Biochemist: A phenylalanine sits on a helix at this binding site, among many charged and polar residues. It belongs to our target, a lysozyme inhibitor LprI N-terminal domain-containing protein from Sphingomonadales.

The target sequence is: MSHTRILPAALLLGLGVCYTASAASEAPQAKVSPSFNCAKARAGSIDKVICASPELSQLDRDMDEDYMRAMAETPRAMWPDILAEQREFIRSRNKCMGIKKQRHHCIAFAYESRIQRLADWIDGSWQE

The starting 64-residue minibinder is: MPTADERFSYSLSLVAGVKRKRAARGETGPRGQRAVNEAARLLFEAPVNGRSIAELRALYERLA

A model of the two together, with the target as the first chain:
Amino acid sequence: MSHTRILPAALLLGLGVCYTASAASEAPQAKVSPSFNCAKARAGSIDKVICASPELSQLDRDMDEDYMRAMAETPRAMWPDILAEQREFIRSRNKCMGIKKQRHHCIAFAYESRIQRLADWIDGSWQE
Amino acid sequence: MPTADERFSYSLSLVAGVKRKRAARGETGPRGQRAVNEAARLLFEAPVNGRSIAELRALYERLA
């Protein structure tokens, strides 16, 4: 009954089709909102690009949740470093708008890289 | 003159190269993955900040 039961969640699989029915993952994804208000996204902005993409919206949501968790699980003395990294991520992500053919890939790469770094903050490996 | 898209594609190939070279040296555990992720971030940021192909190559040679 405690939240230490690893196995079912760690088996992870929508157990019904727990063998990797990867092809089934091509079904339309459920709508996921990013961490910001899409109704306020201006035409031509990166927010509009993110809002129009279920993949990028999910990445933004995941990144924001990890950012909040990194702050919560890291000593306050380190918060300026996490914040400075967040600002740099946003600047770099926004520069993807200067890329035309691979813009979506550029934005996704930026989010994935930030999520990987935030995981280092959360699991304490930043101390190593 | 390479376009921004071409520089970004080149940087992705360099990220793959760093991963391959470090794996060949046995750097495949969690510490190795963190080092690859850091190198990937730096290689990603360079083309979006306007770095040239030559600068990307030089950066790769330092990071690989």

How do they meet?

Structural biologist: All the structures and binding effects we discuss are computed predictions, not measurements. That phenylalanine is target F109, and the binder's L12 and F44 rest against it. Binder helix 1 also places D5, F8 and S9 at the target loop from I99 to Q102, while helix 2 runs along the target's helices. Every target residue I mention is numbered 88 or higher; lower numbers belong to the binder.

Biochemist: Should I prioritize S9→L when choosing which binders to make?

Structural biologist: No, deprioritize it; predicted binding falls. Serine on helix 1 hydrogen-bonds to target Q102, whereas leucine can only lean against it. The bond from D5's backbone to Q102 also disappears, so this spot seems to prefer a small polar residue.

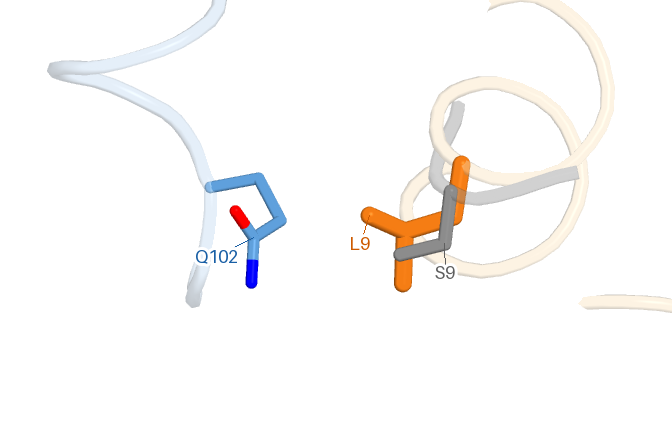
S9→L beside target Q102, with the old side chain gray, the new one orange and the target's residues blue. Each close-up shows one of several predicted models, with close polar atoms joined by dashes; the text follows the consensus of the predictions, so the two can differ.

Biochemist: Is binding enhanced in the mutant with G17→A and V48→I?

Structural biologist: Yes, greatly enhanced in the prediction. On helix 2, valine touches target K95, while the larger isoleucine also reaches S92 and I99. Position 17 makes no lasting target contact either way, though alanine may stabilize helix 1. This mutant cannot divide the credit, and both substitutions enter the working design, our best so far and the basis for the next comparison.

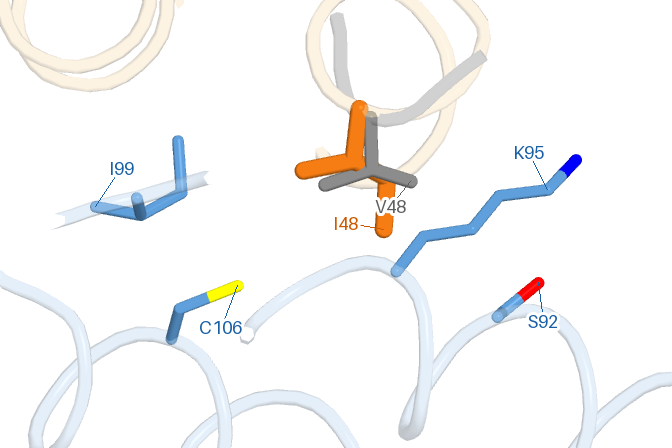
V48→I with target S92, K95, I99 and C106.

Biochemist: Before I put D5→E on the order sheet, does it hurt binding?

Structural biologist: Yes, modelled binding suffers. Aspartate on helix 1 hydrogen-bonds to the backbone of target K100, K101 and Q102. Glutamate keeps those bonds, but a side-chain bond to Q102 replaces the one from its own backbone. Its extra length may fit the loop less comfortably.

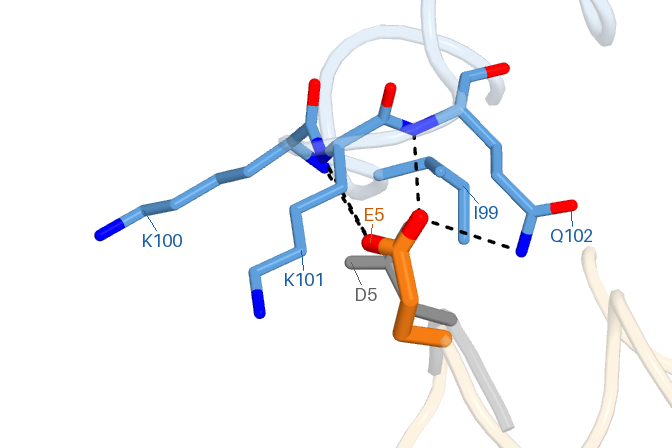
D5→E with target I99, K100, K101 and Q102.

Biochemist: Is E45→Q a gain-of-affinity substitution?

Structural biologist: No, predicted affinity is about unchanged. Glutamate on helix 2 only grazes target S92, and glutamine forms a hydrogen bond to it. That brings no evident advantage here, so the working design keeps E45.

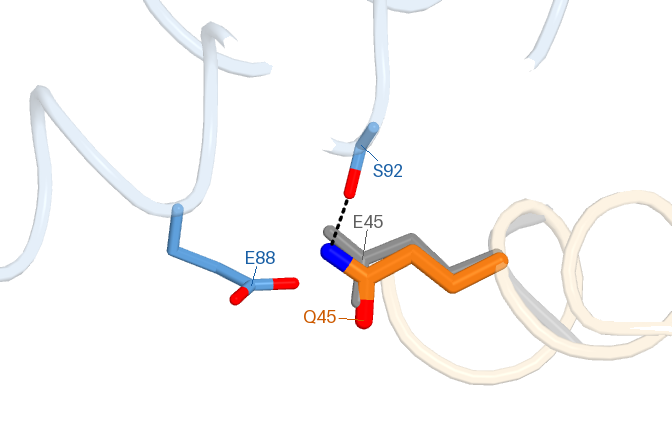
E45→Q with target E88 and S92.

Biochemist: Any binding penalty from S11→M?

Structural biologist: None; it's a predicted bonus. Neither residue holds a contact with the target from this helix 1 position in this comparison. Elsewhere, binder R34 gains a hydrogen bond to S125, N37 meets Q116 and F44 meets C96, while D5 stops packing against K100 and V15 leaves F109. The benefit may be indirect, through how the helices settle. M11 joins the working design.

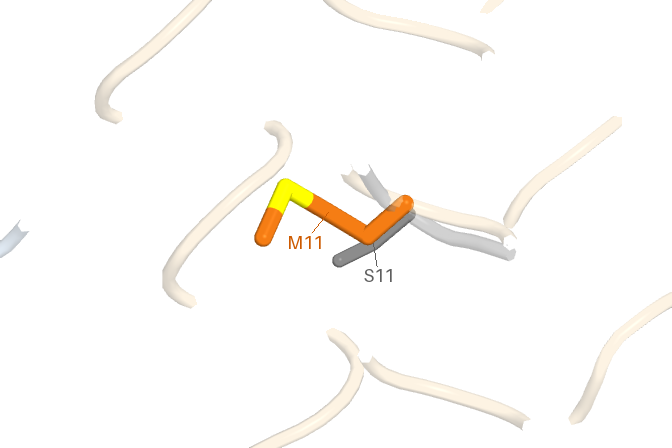
S11→M, with no target residue near enough to be drawn.

Biochemist: With M11 in place, should I prioritize E45→Q?

Structural biologist: Yes, prioritize it; computed binding rises. Both glutamate and glutamine now hydrogen-bond to target S92, and the mutant adds packing between binder N49 and target K95. Removing a negative charge near target E88 might help, but that alone doesn't explain why the same substitution is neutral without M11. The background seems to matter. Q45 is carried forward.

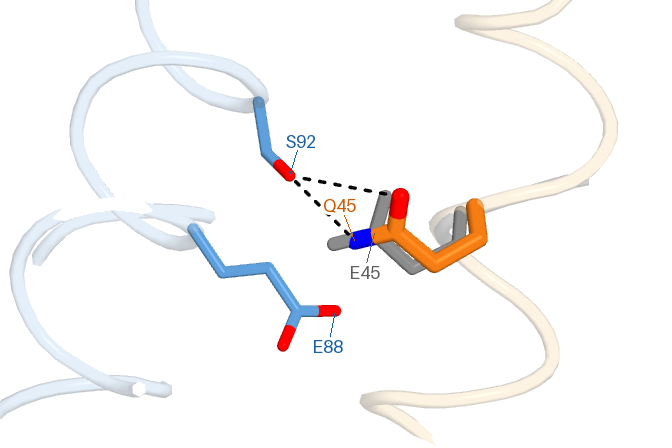
E45→Q in the M11 background, with target E88 and S92.

Biochemist: Does R34→K together with I48→V enhance binding?

Structural biologist: No, it is predicted to diminish. Lysine on helix 2 keeps arginine's salt bridge to target E128 and its contact with D120, but misses S125. Valine keeps S92 and loses K95. Either shortened side chain could be responsible.

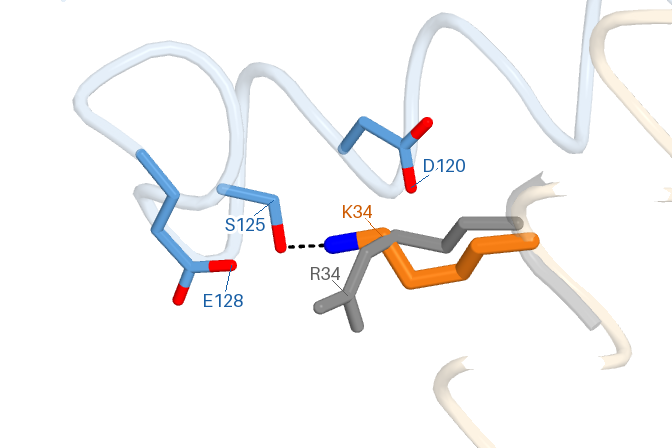
R34→K with target D120, S125 and E128.

Biochemist: Before I order I48→V alone, does it hurt?

Structural biologist: Yes, predicted binding suffers. Position 48 again loses target K95, binder N49 stops packing against that lysine, and Q45 loses its bond to S92. Isoleucine's extra carbon appears to support this whole patch. Since valine costs something by itself, the effect of R34→K remains unresolved.

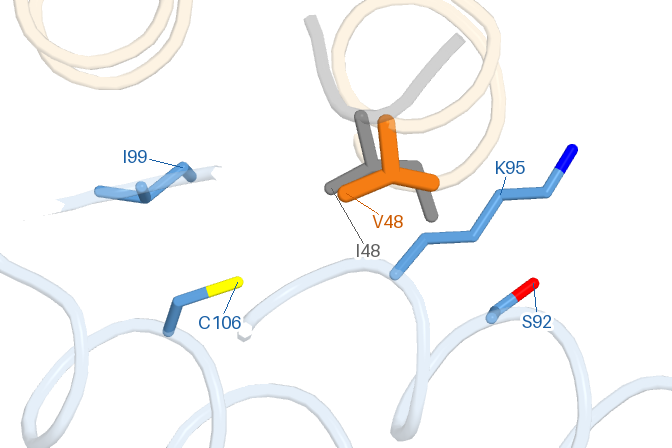
I48→V with target S92, K95, I99 and C106.

Biochemist: Is F8→H with M11→L a gain-of-affinity pair?

Structural biologist: No, it sharply reduces predicted affinity. In the working design, F8 nestles among target I99, Q102, H105 and C106, and M11 now touches F109. The mutant cannot be placed reliably, so its contacts are unknown. A more polar histidine may suit F8's niche poorly, but I can't separate that from the leucine's effect.

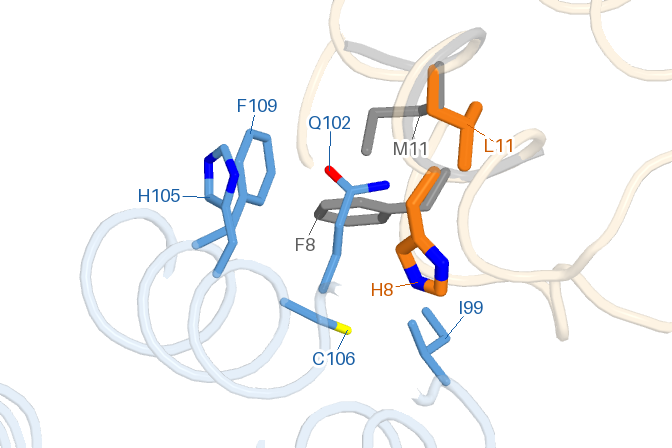
F8→H and M11→L laid onto the earlier design's pose, with target I99, Q102, H105, C106 and F109.

Biochemist: Any binding penalty from R31→V?

Structural biologist: Yes, a large predicted penalty. Arginine on helix 2 forms a salt bridge with target E128, which the short, uncharged valine hardly reaches. Contacts farther along the helix go too, including Q45's bond to S92, suggesting that the charge pair helps hold the helix in position.

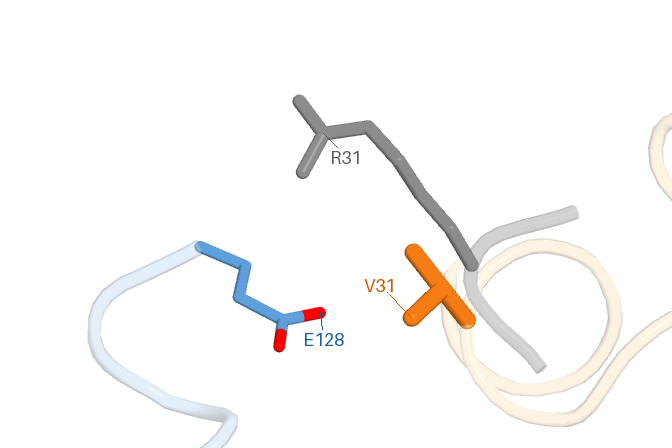
R31→V with target E128.

Biochemist: Should I give I48→K priority?

Structural biologist: No; expected binding falls steeply. Isoleucine lies against target S92 and K95, whereas lysine finds no stable partner. Binder Q45 and N49 also lose their hydrogen bonds to those residues. A positive charge is probably unwelcome beside K95, on top of the lost packing.

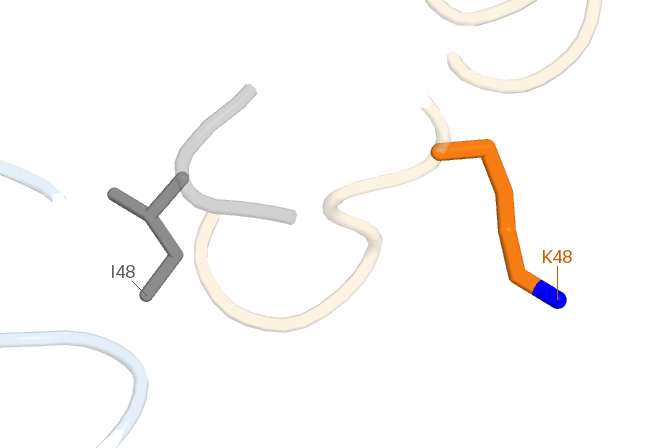
I48→K, with the old binder laid onto the new pose and no target residue near enough to be drawn.

Biochemist: Is binding enhanced by Q45→F?

Structural biologist: No, diminished in the model. The ring contacts target E88 and S92 but cannot make glutamine's hydrogen bond to S92. Covering polar groups with a hydrophobic ring looks like a poor trade.

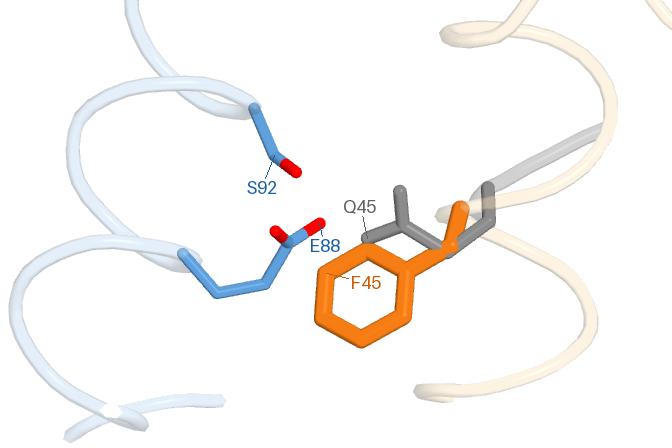
Q45→F with target E88 and S92.

Biochemist: Before A4→E with F44→W goes on the order sheet, does it hurt binding?

Structural biologist: Yes, computed binding suffers. On helix 1, alanine just brushes target G98 and I99, while glutamate packs against I99. On helix 2, tryptophan retains phenylalanine's contacts with C96, C106, F109 and A110, adding S92 and a hydrogen bond to the C106 backbone. However, binder R41 loses S113 and R117. The bigger ring might shift the helix, though either substitution could carry the cost.

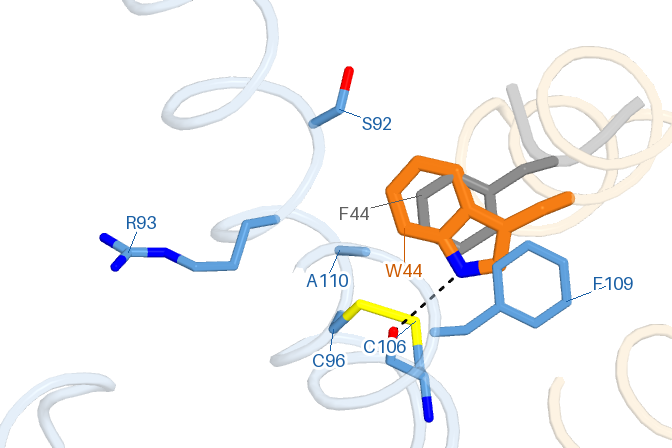
F44→W with target S92, R93, C96, C106, F109 and A110.

Biochemist: Is L12→R a gain-of-affinity substitution?

Structural biologist: No, predicted affinity drops greatly. Leucine on helix 1 sits against the rings of target H105 and F109. The arginine mutant has no trustworthy bound arrangement, so I can only infer that a long, charged side chain fits this aromatic surface badly.

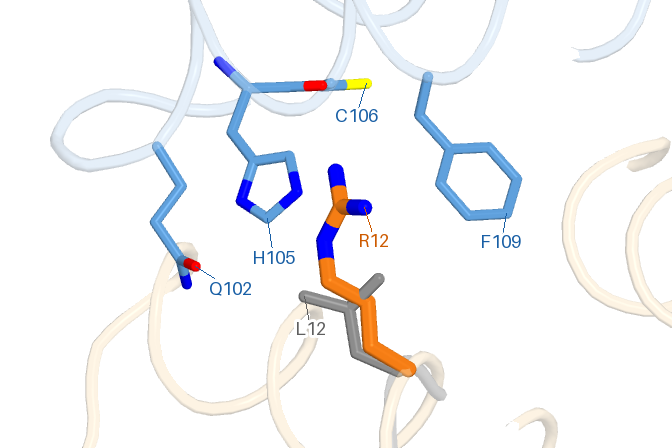
L12→R laid onto the earlier design's pose, with target Q102, H105, C106 and F109.

Biochemist: Any penalty from F44→L?

Structural biologist: Yes, a heavy one in the prediction. Phenylalanine spans target C96, C106, F109 and A110, but leucine reaches only A110. New hydrogen bonding from binder N37 to target S113 doesn't compensate. Hydrophobic character alone seems insufficient without the ring's breadth.

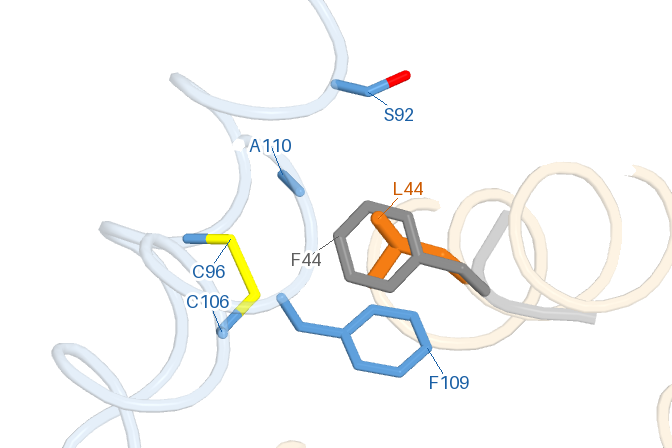
F44→L with target S92, C96, C106, F109 and A110.

Biochemist: Should I prioritize the mutant with A4→F and N37→L?

Structural biologist: No, deprioritize it; modelled binding falls a long way. Phenylalanine presses on target G98 and I99, which alanine only skims, and leucine on helix 2 touches Q116 as asparagine does. Meanwhile, binder F44 loses C96 and N49 no longer packs against K95. These changes don't readily explain so large a drop, or show which substitution causes it.

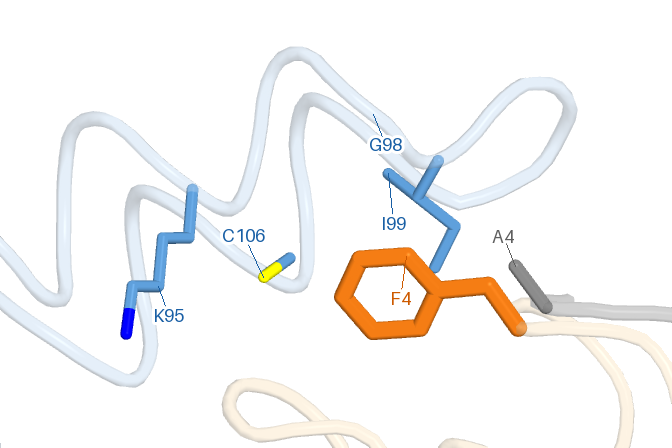
A4→F with target K95, G98, I99 and C106.

Biochemist: Does D5→S enhance binding?

Structural biologist: No, predicted binding is greatly diminished. Aspartate grips the backbone of the target's K100 to Q102 stretch, while the serine mutant yields no dependable placement. Serine probably lacks the reach and negative charge that suit this lysine-bearing loop.

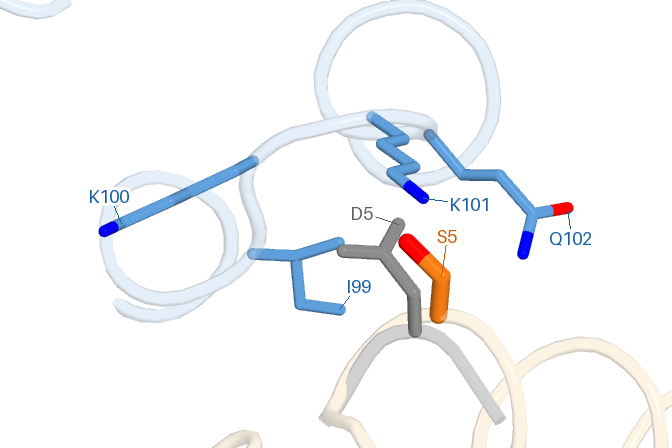
D5→S laid onto the earlier design's pose, with target I99, K100, K101 and Q102.

Biochemist: Before I order D5→E in the current working design, does it hurt?

Structural biologist: Yes, binding is predicted to suffer badly. Glutamate again keeps the bonds to the loop's backbone and loses its own backbone bond to Q102. This time Q45's bond to target S92 and N49's packing against K95 also vanish. With charge preserved, side-chain length is the likely problem.

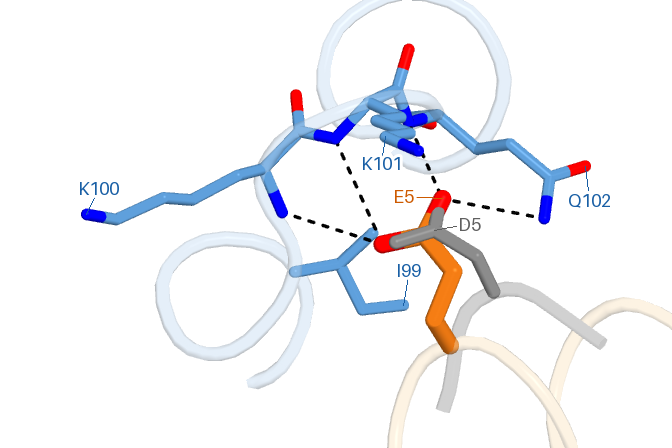
D5→E in the later background, with target I99, K100, K101 and Q102.

Biochemist: Is I48→T with N49→D a gain-of-affinity pair?

Structural biologist: No, it reduces computed affinity. Threonine scarcely touches target K95, where isoleucine packs against both it and S92. Next door on helix 2, aspartate loses asparagine's hydrogen bond to K95 and forms no lasting salt bridge, despite the opposite charges. Either loss could matter, and neither substitution is kept.

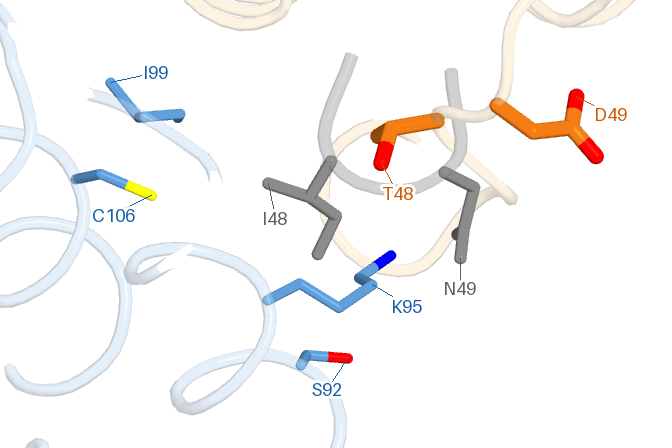
I48→T and N49→D with target S92, K95, I99 and C106.

Biochemist: Which design comes out best overall?

Structural biologist: The one carrying S11→M, G17→A, E45→Q and V48→I. It is predicted to bind far better than the start, and its interface is modelled with confidence.

Its sequence is: MPTADERFSYMLSLVAAVKRKRAARGETGPRGQRAVNEAARLLFQAPINGRSIAELRALYERLA

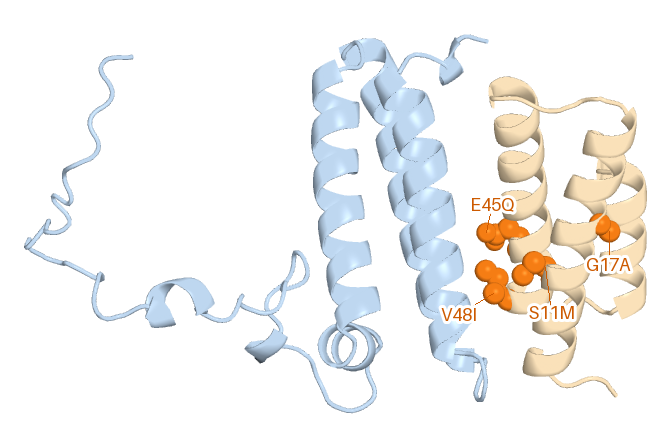
The whole final complex, with the target pale blue, the binder pale orange and the side chains that differ from the start as orange spheres.

Biochemist: So what does this target want from a binder?

Structural biologist: The predictions favor a closely fitted hydrophobic center: binder F8 and L12 around target H105, phenylalanine at 44 across C96, C106, F109 and A110, and isoleucine at 48 against S92 and K95. Around it, they favor aspartate at 5 for the loop backbone, serine at 9 for Q102, and arginine at 31 for E128. Methionine at 11 helps, as does glutamine at 45 once M11 is present. A17, R34, N37 and N49 are reasonable to keep, though like F8 they are only changed in pairs.

The predictions argue against lengthening or shortening D5, putting positive charge at 12 or 48, shrinking 44 or 48, and exchanging the polar partners at 9, 31 or 45 for hydrophobic residues. Extra bulk is no sure gain either, since added contacts in one place can come with losses in another.